# Reading a nanobody interface on a DUF2591 protein

The target is a DUF2591 domain-containing protein from Gammaproteobacteria, possibly one domain of it: MNVATLEGKELDYWMYKHACEVLENNGTKEEFESGYADGRFHFCEDKALLPDLLETYTINLQRLAGEWLASTSGHSYYADSPLVAANRLVIALRFGSNVEE

The starting binder is a 123-residue nanobody: QVQLQESGGGLVQAGGSLRLSCAASERTLGLFALGWFRQAPGREREFLAQIGWSSGRTYYAESVKDRTTISRDNAKNTVYLEMNNLNADDTGIYFCAARLVFLSRREEAYVYWGQGTQVTVSS

Computed backbone of the complex, before any changes:
């Protein structure tokens, strides 16, 4: 799956996998699905996360032609939402431009 | 794995101040935000303040923002909470906790917790 097309629940799932790797725990798809149903792991909804996210990952945001461009270190991703663009970039930095389970 | 240890609690007079410390065992905190919570007897745990480790950005609960300061010392791997003008409602167990910066700021996203330190405010 191309990271440039990730959105909604699919993007949230890959953010969950990134979190599990950083926390050194063995999160499962079943745990994600259960938590998601309980209102957890909706990483793409809270724009208040952006300032820390951008500085932590050294991400530049730019408004271009009605979209948002998130970029760092020669990598870039577009989305209609600045948080989605930034999250796509974070996933690509960790997992590459294509992801498969 | 982050282990968190609070210190600096104890008995404080009303109108006084507290300064709590939270020492983190993990050397690499860059993707984390560290926060302080408290739990008064018979009440739910409440958020007080948070600081992003890399960014230094702070966020405060509205109820305490006028008298509370969170800060960090990168060299000591330590986060501090200062609170002034204490009253009996500030009595409780104070917890340090950590979350990833890309997770929700809700309490449920804090994954590492200290054991807590008791603060008791006397009149």
């Amino acid at each position: 799956m191309n990271v440039a097309t990730l959105e909604g629940k699919e993007l949230d799932y890959w953010m969950y996998k990134h979190a599990c790797e950083v926390l050194e725990n063995n999160g499962t798809k079943e745990e994600f699905e259960s938590g998601y149903a309980d209102g957890r792991f909706h990483f793409c909804e809270d724009k208040a996360l952006l300032p820390d996210l951008l500085e932590t990952y050294t991400i530049n945001l730019q408004r271009l032609a009605g979209e948002w461009l998130a970029s760092t270190s020669g990598h870039s991703y577009y989305a209609d939402s600045p948080l989605v663009a930034a999250n796509r970039l974070v996933i690509a930095l960790r997992f590459g431009s294509n992801v498969e389970e | 794995q982050v282990q968190l240890q609070e210190s600096g609690g104890g008995l404080v007079q009303a109108g006084g101040s507290l300064r709590l410390s939270c020492a983190a065992s993990e050397r690499t905190l860059g993707l984390f935000a560290l926060g302080w919570f408290r739990q008064a007897p018979g009440r739910e745990r409440e958020f007080l303040a948070q600081i992003g480790w890399s960014s230094g950005r702070t966020y405060y609960a509205e109820s305490v923002k006028d008298r509370t300061t969170i800060s960090r010392d990168n060299a000591k791997n330590t986060v501090y909470l200062e609170m002034n003008n204490l009253n009996a409602d500030d009595t409780g167990i104070y917890f340090c906790a950590a979350r990833l910066v890309f997770l929700s700021r809700r309490e449920e996203a804090y994954v590492y917790w200290g054991q807590g330190t008791q603060v008791t405010v006397s009149s």

The site is largely helical. Target M15, H18, A19, V22 and L23 form a mostly nonpolar stretch, a second helical stretch carries D52, E55, T56 and Y57, and a loop contributes F41 and F43. The nanobody's CDR3 initially covers much of the nonpolar surface, CDR1 lies against V22, L23 and Y57, and CDR2 faces the acidic D52 and E55. Numbering runs sequentially along each chain and follows no antibody scheme.

Every structure and every effect on binding described here is computed, not measured. Each variant is built on the current lead and compared with it.

## CDR3 and the nonpolar surface

The first variant, F102Y/L103Y/Y112T, gives a large predicted loss. In the starting binder, these CDR3 residues all touch the target: F102 rests against M15, H18, A19 and Y57, L103 against F43, and Y112 against L23. The variant has no reliable modelled pose. Adding hydroxyls to a nonpolar patch or shrinking residue 112 could each be costly, but the mutations cannot be judged separately.

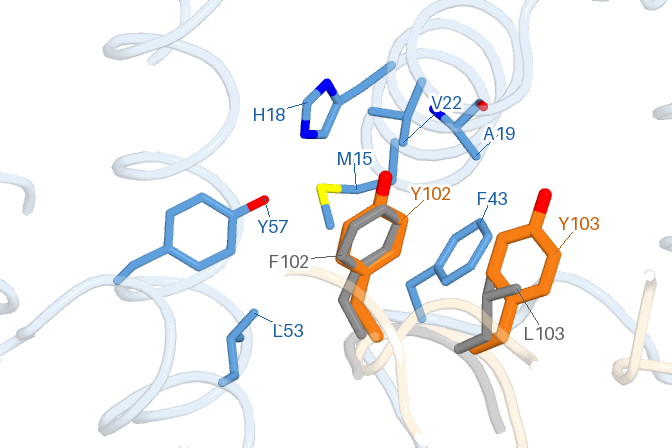
F102Y and L103Y, with old side chains in gray, new ones in orange, and target M15, H18, A19, V22, F43, L53 and Y57 in blue. Dashes in these pictures mark polar contacts in a single prediction; the description keeps to bonds found in a majority of the models.

L103V is predicted to be beneficial and becomes the current lead. Where leucine touches only target F43, valine meets the aromatic cluster of target F32, F41 and F43. Binder R105 also gains contact with target A48, and binder V111 with target F32. The shorter, branched side chain may let the loop settle closer, so a smaller residue can reach more of the target.

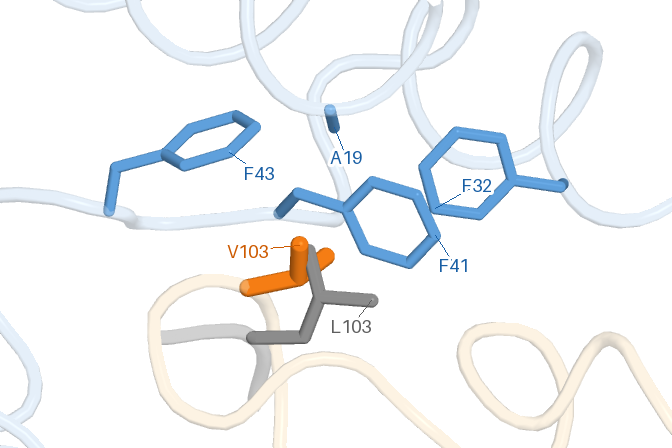
L103V beside target A19, F32, F41 and F43.

R105I leaves predicted binding essentially unchanged, and the lead keeps its arginine. This CDR3 residue forms a salt bridge with target D46 and leans on A48. Isoleucine touches both without the charge, while binder E108 picks up contact with target R40. The salt bridge may be worth little, or the new packing may offset its loss.

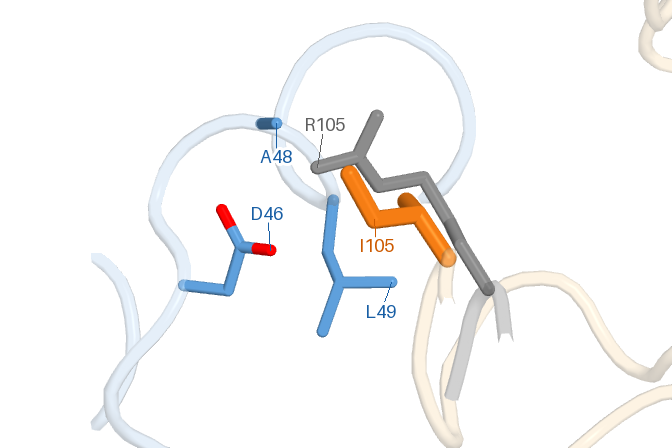
R105I near target D46, A48 and L49.

With F102V, predicted binding is much weaker. The phenylalanine ring spans target M15, H18, A19 and Y57, and the valine variant cannot be placed with confidence. Valine probably leaves too much of that surface uncovered.

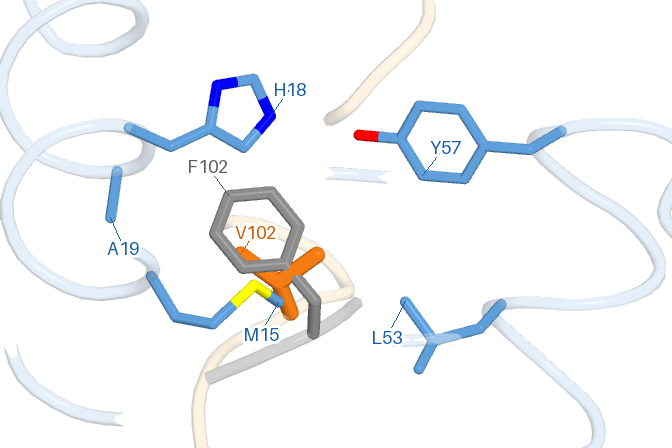
F102V with target M15, H18, A19, L53 and Y57.

G30D/V103L/V111G scores far below the lead. CDR1 position 30 only grazes target T56 as either residue. Leucine at 103 again touches just F43 of the aromatic cluster, glycine at 111 gives up valine's contacts with target L23 and F32, and binder R105 loses target D46 and A48. The lost CDR3 packing is a plausible cause, although this variant cannot apportion the cost.

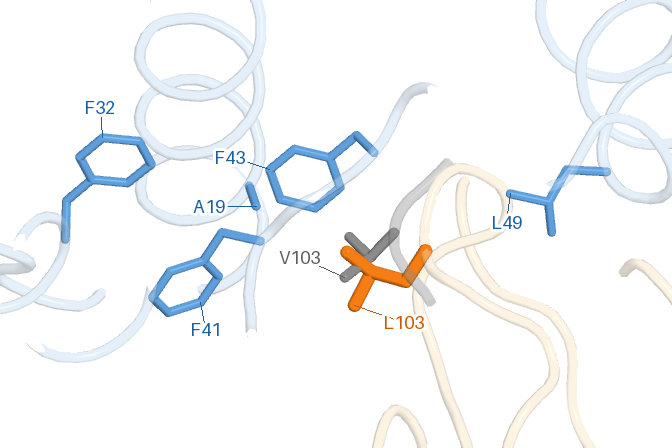
V103L among target A19, F32, F41, F43 and L49.

F102L is predicted to be strongly deleterious, again with no dependable pose. Leucine is hydrophobic and larger than valine, yet it too fails to replace the ring against target M15, H18, A19 and Y57. The two results suggest that this position needs the size and flat shape of phenylalanine as well as its nonpolar character.

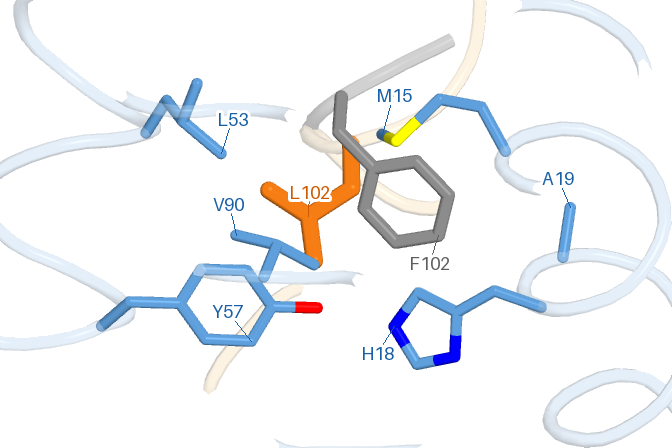
F102L, with the variant laid onto the earlier design's pose, near target M15, H18, A19, L53, Y57 and V90.

## The three loops along the helices

In CDR2, S55P brings a large predicted loss. Serine hydrogen-bonds to target D52 and touches E55, whereas proline keeps only the E55 contact. Binder R99 gains a salt bridge with D52, while binder R105 loses its bridge with target D46. Proline has neither a hydroxyl nor a backbone NH to offer the acids, and it may also distort the loop.

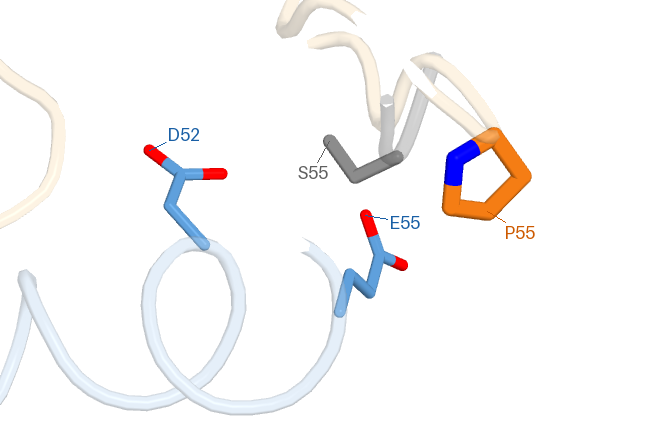
S55P facing target D52 and E55.

L100Q scores far below the lead. This CDR3 leucine sits on target A19, V22 and L23, and with glutamine no trustworthy pose emerges. Those nonpolar side chains offer an amide no hydrogen-bond partner, which likely makes it costly to bury.

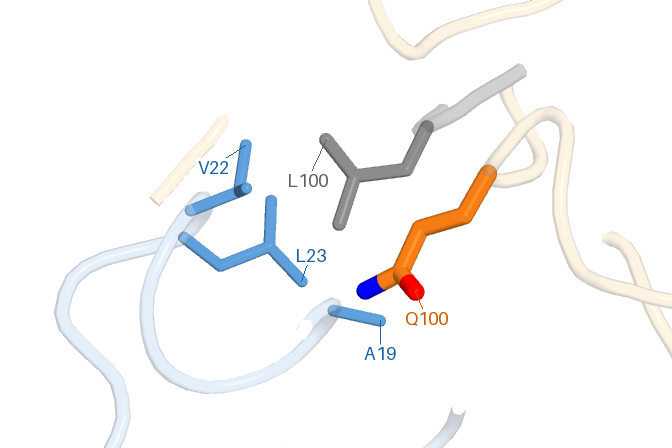
L100Q against target A19, V22 and L23.

G30D on its own yields a predicted gain and is carried forward. Like glycine, aspartate barely brushes target T56, so the contacts do not explain the improvement. The result does show that a mutation from a poorly scoring combination can be favorable when tested alone.

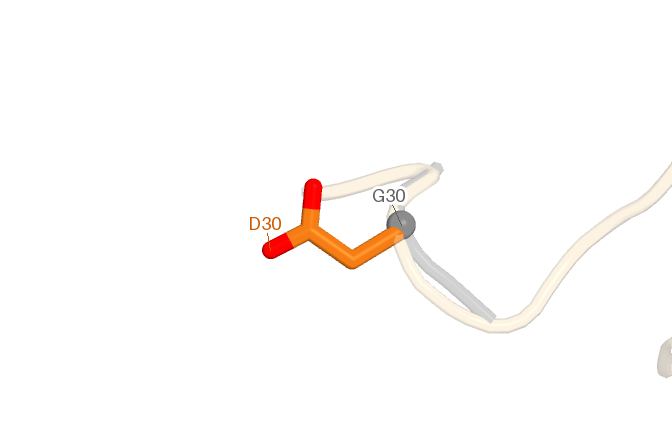
G30D, with no target residue close enough to be drawn.

Predicted binding is weaker with F32N in the binder's CDR1. Phenylalanine lies on target V22 and L23, while asparagine touches T56 instead, and the pose shifts. Binder L29 gains target T56 and Y57, and binder D30 hydrogen-bonds to H18. In exchange, binder L31 leaves Y57, S54 leaves T56, and S55 loses its hydrogen bond to D52. In this background, the new contacts apparently do not repay the old ones.

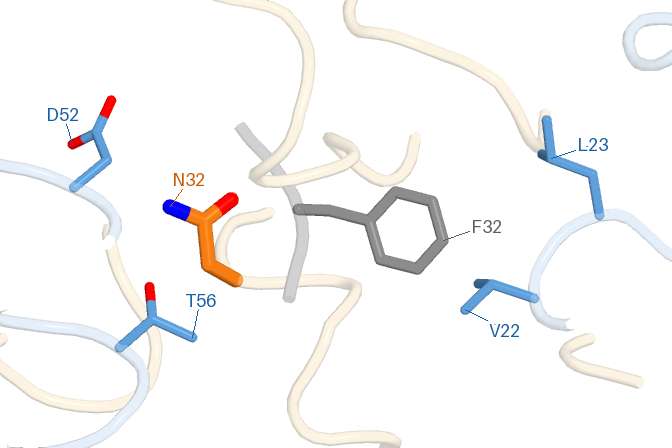
Binder F32N with target V22, L23, D52 and T56.

L100P is predicted to be deleterious. Of leucine's partners, target A19, V22 and L23, proline retains only L23. Binder F102 gains contact with V22, but binder R105 loses its salt bridge with target D46. Proline is nonpolar, which may explain why it costs less than glutamine did, but it seems too short to cover the patch.

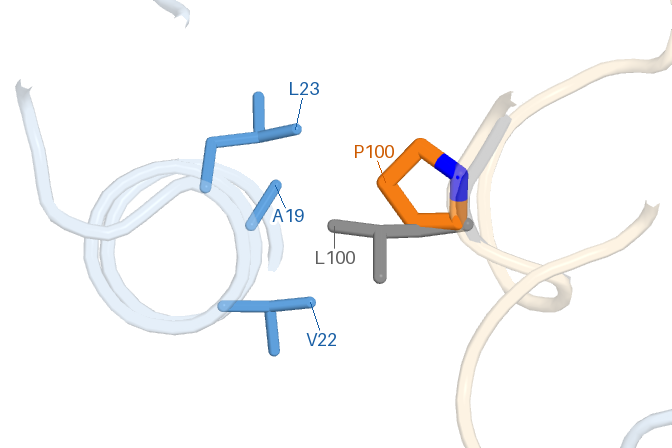
L100P beside target A19, V22 and L23.

G52L, in CDR2, scores below the lead. Glycine hardly reaches target D52, and leucine presses against it. The neighbors rearrange: binder S55 trades its hydrogen bond from D52 to E55, R57 loses P51 and packs against E55, and S54 loses T56. Binder Q1 also meets target E24. The added bulk appears to displace CDR2 without enough compensation.

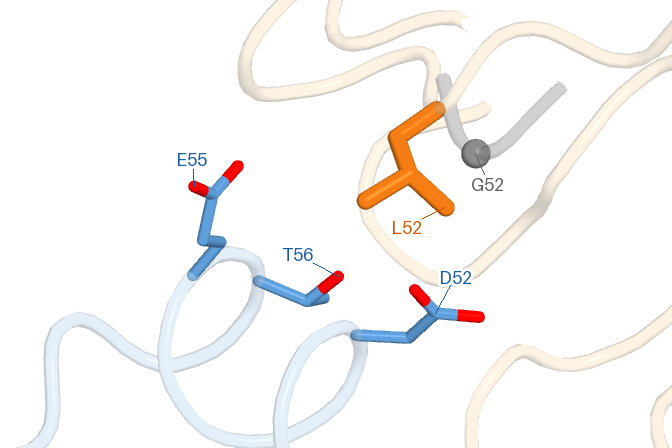
G52L next to target D52, E55 and T56.

F32N/L34M/G52L is predicted to be beneficial and becomes the current lead. Binder N32 gives up phenylalanine's packing on target V22 and L23 and now hydrogen-bonds to T56. Binder L52 lies against both D52 and E55, while position 34, in CDR1, makes no steady target contact as either residue. Binder L29 gains target T56 and Y57, and Q1 gains E24. The L31 contact with Y57, the S54 contact with T56 and the S55 hydrogen bond to D52 are lost.

F32N and G52L each give up those same CDR2 contacts alone, so together they may pay that price only once while supporting a shared arrangement. L34M could also help from within the nanobody. It is never tested separately, so the predicted gain belongs to the combination.

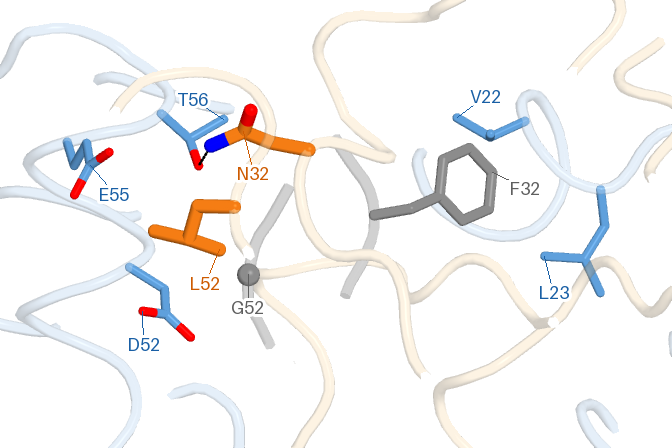
Binder F32N and G52L with target V22, L23, D52, E55 and T56.

## Contacts around target A19, V22 and T56

L100W produces a large predicted loss. Leucine now contacts target A19 and V22, and the tryptophan variant has no convincing pose. The indole is probably too bulky. Taken with glutamine and proline, this suggests that position 100 needs a nonpolar side chain of about leucine's size.

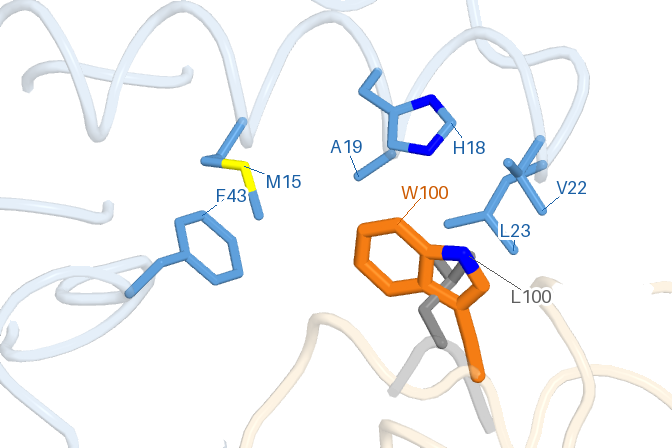
L100W among target M15, H18, A19, V22, L23 and F43.

With N32R, predicted binding is far weaker. Asparagine packs against target T56 and hydrogen-bonds to it, whereas the arginine variant cannot be docked reliably. Although target D52 is nearby, a long, charged side chain may not fit where the compact amide does.

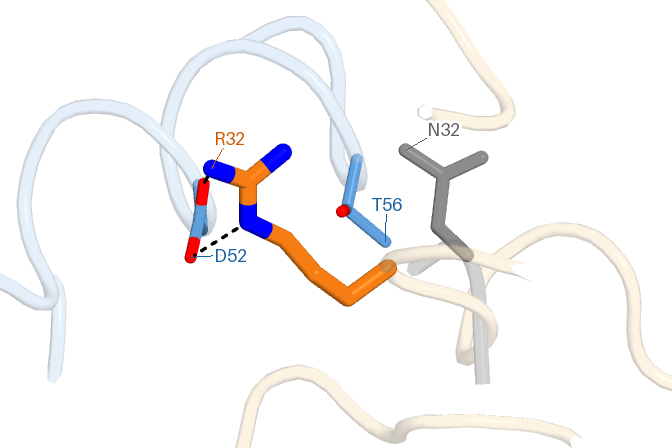
Binder N32R near target D52 and T56.

V101T scores far below the lead. Threonine is close to valine in shape and touches the same target residues, T56 and Y57. Elsewhere, binder L100 gains target F32 and S104 hydrogen-bonds to target D46, but binder L52 and S54 lose their hold on E55. Burying a hydroxyl in place of a methyl group may be costly, as may loosening CDR2. Keeping the same neighbors is no guarantee that a mutation is tolerated.

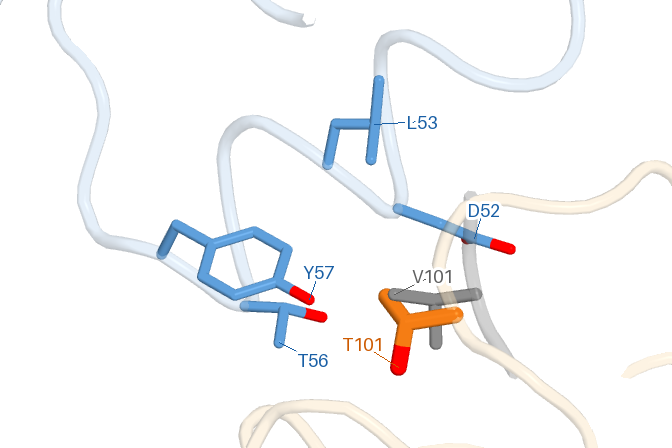
V101T with target D52, L53, T56 and Y57.

## The interface as a whole

The best design carries G30D/F32N/L34M/G52L/L103V and scores far above the starting nanobody, with a confidently predicted interface. Its sequence is: QVQLQESGGGLVQAGGSLRLSCAASERTLDLNAMGWFRQAPGREREFLAQILWSSGRTYYAESVKDRTTISRDNAKNTVYLEMNNLNADDTGIYFCAARLVFVSRREEAYVYWGQGTQVTVSS

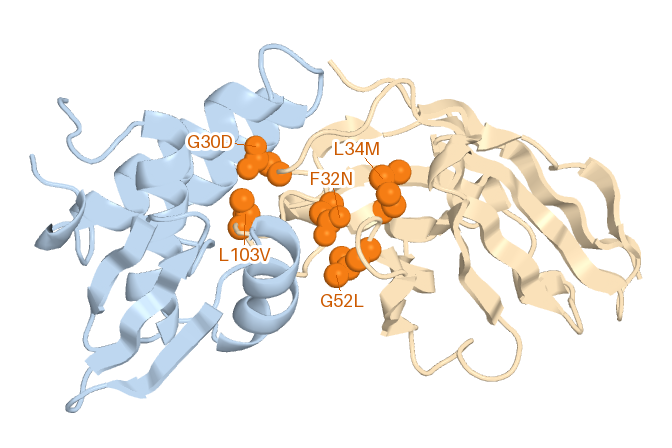
The final complex, with the target in pale blue, the binder in pale orange and side chains that differ from the start as orange spheres.

Against this target, the predictions favor a closely fitted nonpolar core in CDR3. Binder L100 supplies a medium aliphatic side chain for target A19 and V22, and V101 a small nonpolar one for T56 and Y57. F102 lays an aromatic ring against M15, H18, A19 and F43, while the compact V103 meets target F32, F41 and F43.

Around that core, they favor polar partners for the target's polar groups. In the final model, binder D30 hydrogen-bonds to target H18 and Y57, and N32 to T56. Binder S54 and S55 hydrogen-bond to E55, R57 forms salt bridges with D52 and E55, and R99 forms one with D52. N32 and L52 are favored only as a set with M34, and position 105 tolerates either arginine or isoleucine.

The predictions argue against polar side chains at binder positions 100 and 101, tryptophan at 100, smaller aliphatic residues at 102, arginine at 32, and proline at 55 or 100.